User: The target is antibiotic biosynthesis monooxygenase from Siphonobacter.

Target sequence: MYPSMNSSDESHLIITIQSKPEHQTQIRELLLAQVDPIRREAGCLYYNLFQPTEDLHTFIILTGWATKEALDVHQSQPQAIRVVGQLTPLLARPIQSLSTRRLSENPV

Starting nanobody, numbered sequentially along the chain: QVQLVESGGGLVQAGGSLRLSCAASGFLFGFYAMGWYRQAPGKEREFVAAIRKIDGSTYYADSVKGRFTISRDNAKNTVYLQMNSLKPEDTAVYYCAVMASAEGEELKRADYWGQGTQVTVSS

Backbone model:
Amino acid sequence: MYPSMNSSDESHLIITIQSKPEHQTQIRELLLAQVDPIRREAGCLYYNLFQPTEDLHTFIILTGWATKEALDVHQSQPQAIRVVGQLTPLLARPIQSLSTRRLSENPV
Amino acid sequence: QVQLVESGGGLVQAGGSLRLSCAASGFLFGFYAMGWYRQAPGKEREFVAAIRKIDGSTYYADSVKGRFTISRDNAKNTVYLQMNSLKPEDTAVYYCAVMASAEGEELKRADYWGQGTQVTVSS
Repeated sequence: MYPSMNSSDESHLIITIQSKPEHQTQIRELLLAQVDPIRREAGCLYYNLFQPTEDLHTFIILTGWATKEALDVHQSQPQAIRVVGQLTPLLARPIQSLSTRRLSENPV
Repeated sequence: QVQLVESGGGLVQAGGSLRLSCAASGFLFGFYAMGWYRQAPGKEREFVAAIRKIDGSTYYADSVKGRFTISRDNAKNTVYLQMNSLKPEDTAVYYCAVMASAEGEELKRADYWGQGTQVTVSS
């Protein structure tokens, strides 16, 4: 038996979205609306939205995908493209991303 | 952090060719239209070319149509500008840019620029 694929097949991202000051409520609503649909996409391991407690104009997404292909499919979805298009004029800068590798095992 | 690093500039004779590259990192490259701008001494920065993310459609300033080709390699997060039949009036600092939305007027507006690469075309 081959063991399960290890975390090297996975794709994990830290995404930072920085709002123009006057648009934070609109962005918050747009991002919250995407959470449940994205979590149901094939290969989505997690998709969690955060806001720094002392910076209400920043939104942080921690997301993991079972394979790079699954992430690529997600990023090619018409809805994903449309949401980024809706966000772009409301942002202070382009959506930042950092690719990461999972080092620890999941507790469950 | 968004990083755009241009390379490939230099000195070339009129009629010659150069290929510019722009290495991009720190943002969701696949979701953004990318472009090139240039600025000659004493002039305003001007649009040169753009390439959309979704369908790869391209747009060019009239002064470069037929001579310049923009392309992108999403696997390498890189944008290229192939410049052929260069003229002395193409002399400028060339900037890679992250474009705003790919729609309408926003296609011509850039949110981030690199440091630029000098292109000098001698007669």

Advisor: All structures and binding effects here are computed estimates, untested by experiment.

User: What consequence does L28→K/Y32→F have for binding?

Advisor: Predicted binding weakens, and the model finds no reliable pose. In the starting CDR1, L28 rests against target I95 and S97, while Y32 touches target P94 and hydrogen-bonds to the I95 backbone. Lysine brings charge to a partly nonpolar contact and phenylalanine lacks the hydroxyl, so either could be responsible. The starting design remains the incumbent.

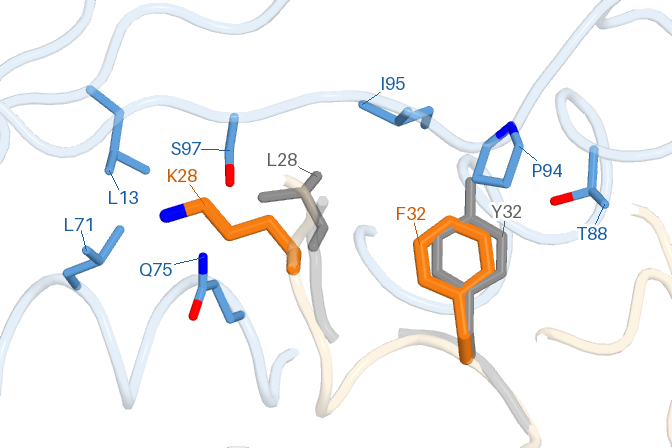
L28→K/Y32→F overlaid on the earlier pose near target P94, I95 and S97, with old side chains gray, new ones orange and target residues blue. Here and below, any dashes link polar atoms that lie close in one sampled model; the text goes by what most predictions agree on, which may be fewer bonds.

User: If we introduced V98→I/Y112→E, should we expect the binder to improve?

Advisor: Yes, improvement is expected. In CDR3, E112 replaces tyrosine's hydrogen bond to target R93 with a salt bridge. Both positions still touch target P94, though binder V2 loses that contact. Charge pairing plausibly helps, but neither mutation is tested alone. This variant becomes the incumbent.

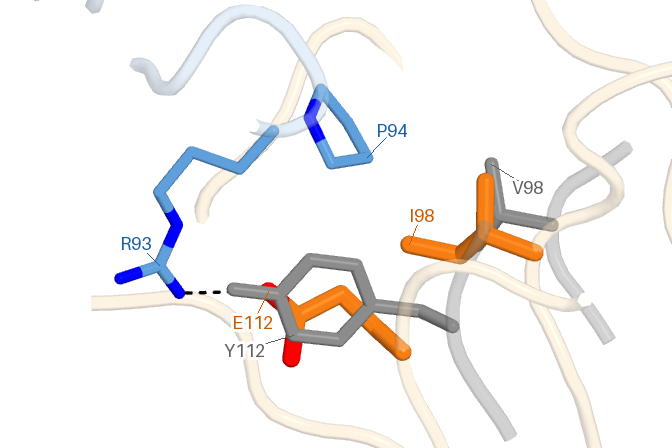
V98→I/Y112→E beside target R93 and P94.

User: Does F31→Y leave binding unchanged?

Advisor: Yes, predicted binding is about the same. F31 in CDR1 lies against the target's helical residues Q75, A80, I81 and V84. Tyrosine adds a hydrogen bond to the Q75 backbone but loses A80, apparently an even trade. The incumbent stays.

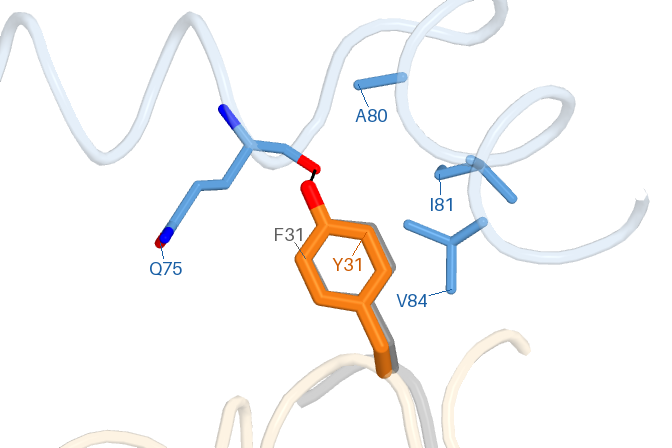
F31→Y among target Q75, A80, I81 and V84.

User: What does A100→M do to binding?

Advisor: Modeled binding becomes stronger. Alanine in CDR3 only grazes target T88, whereas methionine reaches T88, R93 and P94. Its long, flexible, nonpolar side chain probably fills space that alanine leaves empty. M100 joins the incumbent.

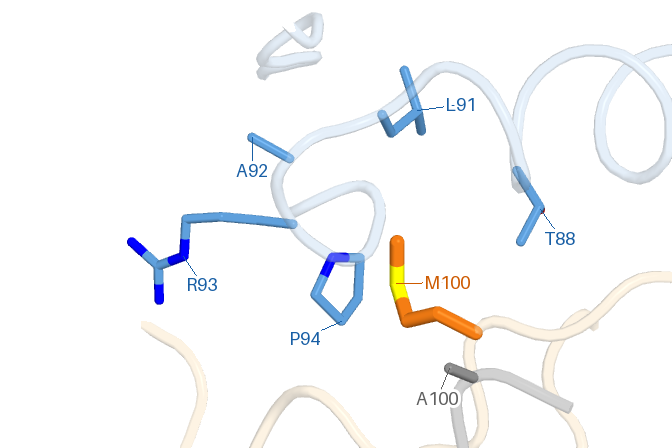
A100→M with target T88, R93 and P94.

User: Should we expect an improvement from G26→Q/F31→M?

Advisor: No, expect a steep decline, with no dependable pose. G26 in the incumbent's CDR1 forms a backbone hydrogen bond with target S97, and F31 covers the helical patch. Glutamine may restrict the loop, while methionine gives up a flat ring. Neither is kept.

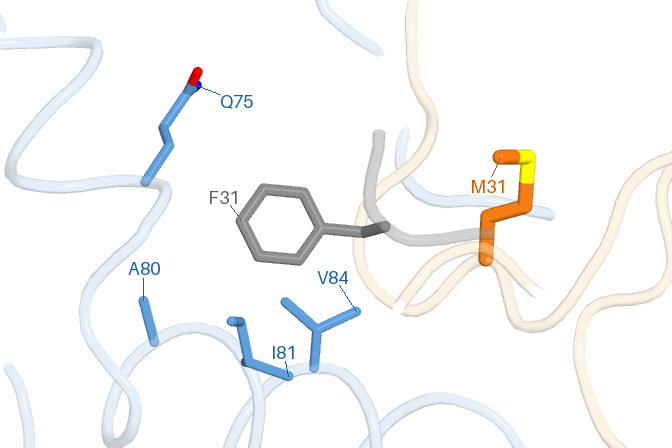
F31→M overlaid on the earlier pose near target Q75, A80, I81 and V84.

User: Does G26→N leave binding unchanged?

Advisor: No, predicted binding drops sharply, again without a trustworthy pose. Changing this glycine alone is therefore enough. Its bond to target S97 needs no side chain, so glycine's small size or backbone freedom may be what lets the loop sit properly. G26 stays.

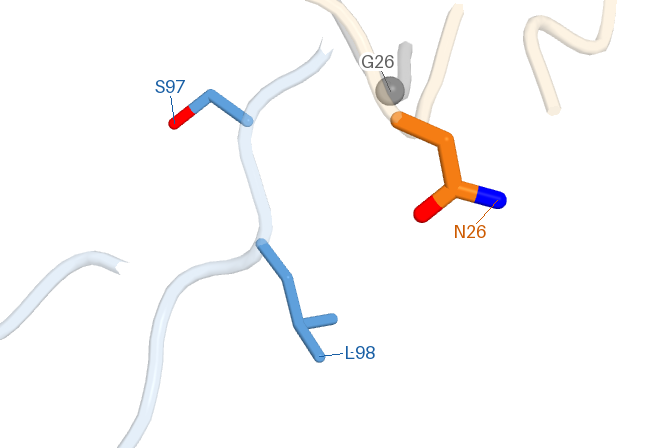
G26→N near target S97 and L98.

User: How does G30→R/F31→Y/S101→G affect binding?

Advisor: Binding is predicted to strengthen. G30 in CDR1 has no lasting contact, but arginine forms a salt bridge with target D72, leans on Q75 and hydrogen-bonds to S76. Y31 makes the same trade as before, and CDR3 position 101 only brushes target T88 either way. Arginine is the likeliest contributor, though it is not isolated. All three enter the incumbent.

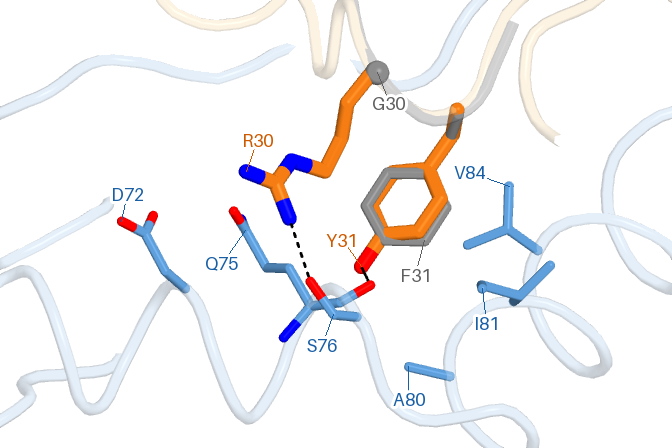
G30→R/F31→Y with target D72, Q75, S76, I81 and V84.

User: If we introduced R30→K/Y31→F/E112→Y, would the binder improve?

Advisor: No, expect no meaningful change. K30 keeps the salt bridge to target D72 and hydrogen-bonds to Q75 instead of S76. F31 regains target A80 but gives up its hydrogen bond. Y112 exchanges the salt bridge with target R93 for a hydrogen bond and touches P94, while binder Y32 picks up target T88. Gains and losses may cancel, and the incumbent stands.

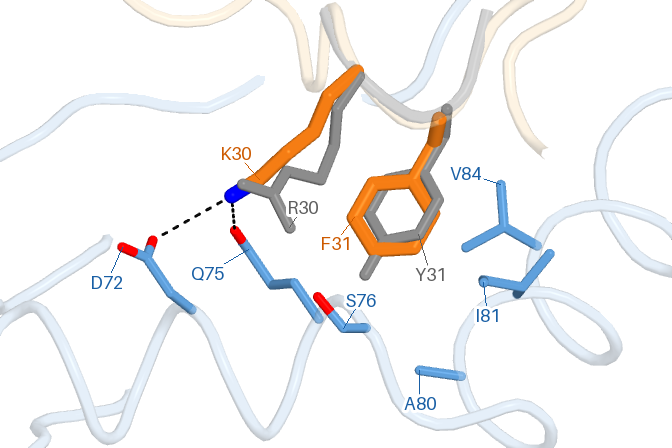
R30→K/Y31→F with target D72, Q75, S76 and A80.

User: Does Y31→F/I98→V leave binding unchanged?

Advisor: No, computed binding goes up. F31 again swaps the bond to target Q75's backbone for contact with A80, and V98 touches target P94 just as isoleucine does. Elsewhere, binder Y32 gains target T88, binder A102 meets target P89, and binder R109 hydrogen-bonds to the backbone of target A92. The loops may settle more snugly, but neither reversion can take sole credit. This is the new incumbent.

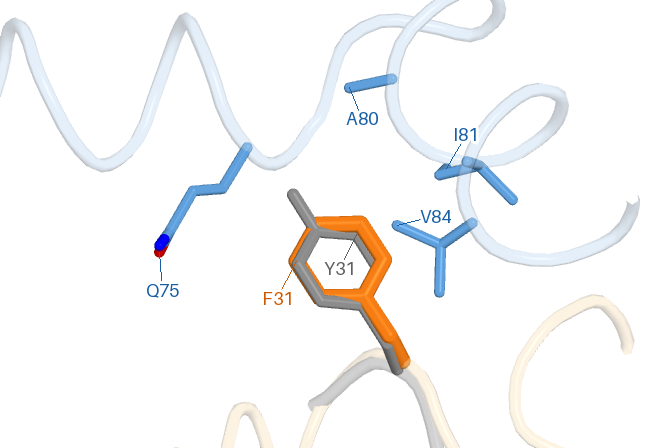
Y31→F among target Q75, A80, I81 and V84.

User: What consequence does F27→L/R30→W/A102→P have?

Advisor: Predicted binding becomes much weaker. L27 in CDR1 still touches target P94. W30 contacts and hydrogen-bonds to target Q75 but loses D72 and S76, and P102 in CDR3 lets go of target P89. Binder F31, Y32 and M100 also lose target Q75, T88 and R93, respectively. The missing charge and a stiffer CDR3 could both matter. The incumbent holds.

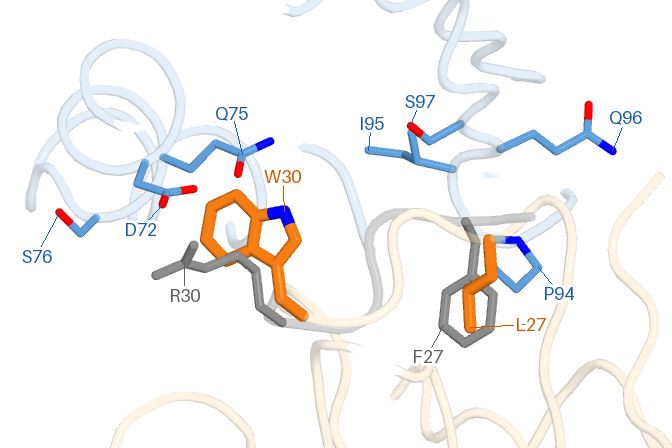
F27→L/R30→W near target D72, Q75, S76 and P94.

User: Would R30→N/M100→Y be expected to improve the binder?

Advisor: No, expect a large decline. Short, neutral N30 loses target D72 and S76 and scarcely reaches Q75. Y100 touches the same target residues as methionine, but binder Y32, A102 and R109 lose their contacts with target T88, P89 and the L91 backbone, respectively. The bulky ring may displace its neighbors, adding to the cost of the lost salt bridge. Neither mutation is kept.

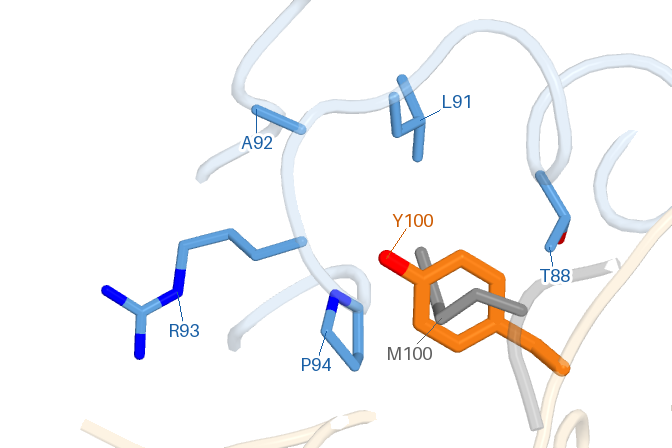
M100→Y beside target T88, L91, R93 and P94.

User: Does F27→Y/Y32→D/I54→M leave binding unchanged?

Advisor: No, modeled binding falls steeply, and no convincing pose emerges. In the incumbent, F27 touches target P94, I54 in CDR2 touches target I81, and Y32 spans target T88, P94 and I95. Putting a short, charged aspartate on that largely nonpolar surface is the chief suspect, although the other mutations may contribute. The incumbent remains.

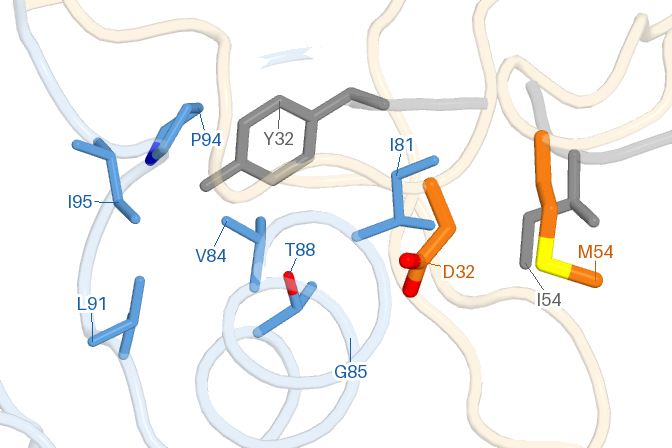
Y32→D/I54→M overlaid on the earlier pose near target I81, T88, P94 and I95.

User: What happens to binding with G26→K/L28→I/K53→M?

Advisor: It is predicted to become far weaker. K26 preserves the backbone bond to target S97, but I28 loses leucine's backbone bond to target I95 and only skims the surface. In CDR2, M53 loses lysine's faint contact with target I81. Binder F27 also leaves target P94, and binder F31 leaves target A80 and I81. Isoleucine's branching near the backbone, the loss of glycine, or both may shift CDR1. The variant is dropped.

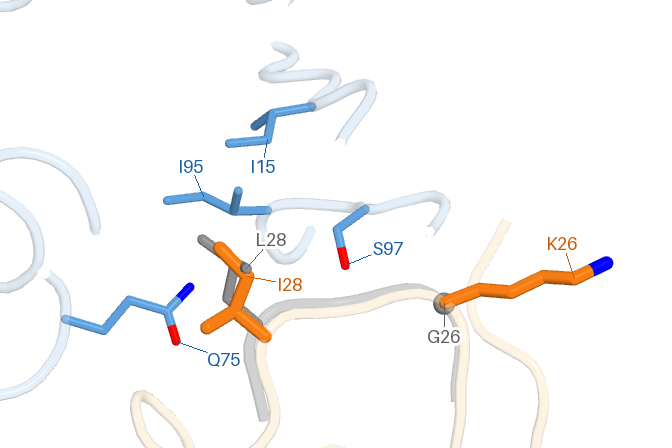
G26→K/L28→I near target I15, Q75, I95 and S97.

User: If we introduced F27→L/Y32→E/E112→D, should we expect improvement?

Advisor: No, expect a severe decline, with the binder's placement uncertain. All three original residues touch target P94. Glutamate replaces Y32's ring and its bond to the target I95 backbone with a charge, and the shorter D112 may struggle to reach target R93. Their separate effects are unknown, and the incumbent is retained.

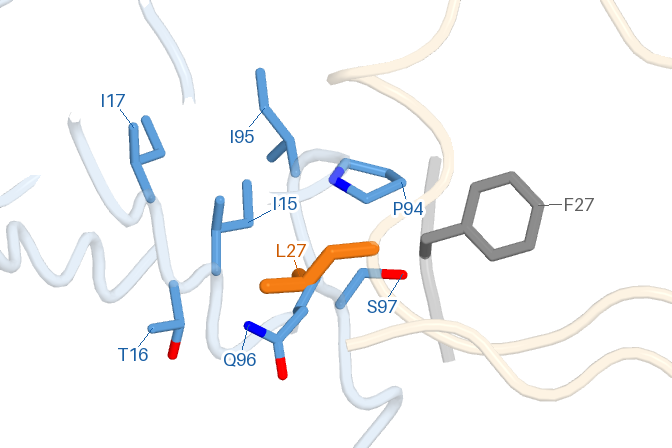
F27→L overlaid on the earlier pose near target P94, I95, Q96 and S97.

User: Does F27→S/R30→Q/E112→A leave binding unchanged?

Advisor: No, predicted binding goes down sharply, and the model offers no reliable pose. The mutations remove the charges that pair with target D72 and R93, along with a ring resting on target P94. Losing these anchors together is probably too costly. None is carried forward.

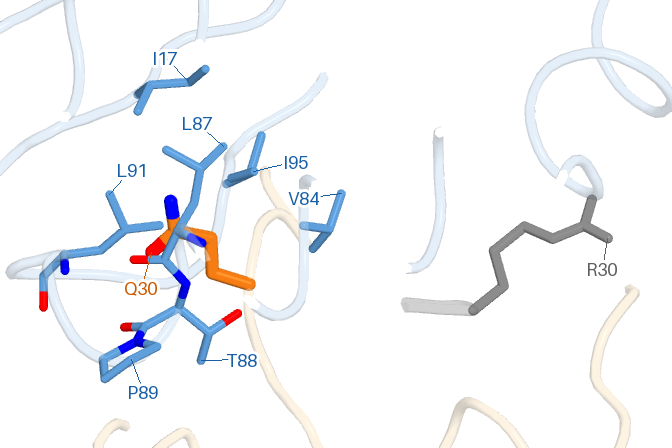
R30→Q overlaid on the earlier pose, with target V84, L87, T88 and I95.

User: What consequence does M100→A have?

Advisor: Predicted binding becomes weaker. Alanine gives up target R93 and P94 and hardly meets T88, while binder R109 loses its hydrogen bonds to the backbone of target L91 and A92. This mirrors the earlier gain and suggests that methionine also steadies CDR3. M100 stays.

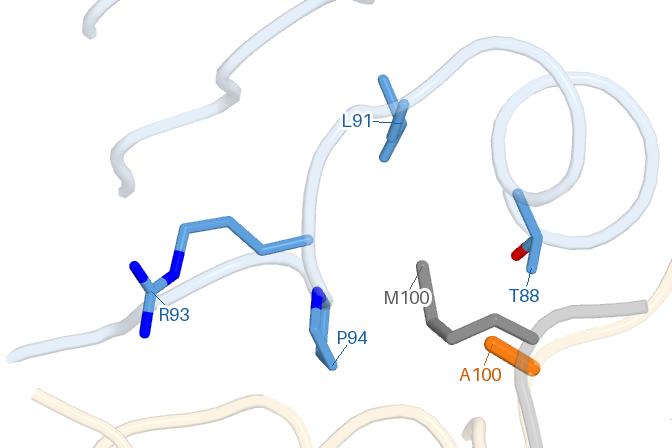
M100→A with target T88, L91, R93 and P94.

User: Which design is best overall?

Advisor: The incumbent carrying G30→R/A100→M/S101→G/Y112→E. It is predicted to bind far better than the start, though its modeled interface is only moderately certain.

Final sequence: QVQLVESGGGLVQAGGSLRLSCAASGFLFRFYAMGWYRQAPGKEREFVAAIRKIDGSTYYADSVKGRFTISRDNAKNTVYLQMNSLKPEDTAVYYCAVMMGAEGEELKRADEWGQGTQVTVSS

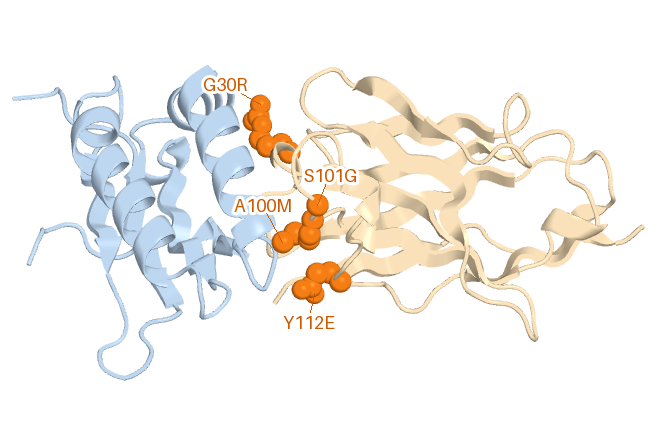
The final complex, with the target pale blue, the binder pale orange and side chains that differ from the start as orange spheres.

User: What does this target want from a binder?

Advisor: The predictions favor a CDR1 whose backbone pairs with target I95 and S97 through binder L28 and G26. They favor nonpolar cover around target P94 from binder F27, Y32, V98 and M100, with Y32 also hydrogen-bonding to the target I95 backbone. Binder position 31 suits an aromatic ring, phenylalanine or tyrosine, against the target's helical patch around I81 and V84.

Complementary charges flank this core. Binder position 30 suits a long, positive side chain facing target D72, arginine or possibly lysine. Position 112 suits glutamate facing target R93, although tyrosine appears workable.

Single mutations give the clearest warnings: keep glycine at binder position 26 and avoid shrinking M100 to alanine. Combined mutations also argue, less directly, against replacing binder F27 or L28, putting an acid at position 32, or removing the positive charge at position 30.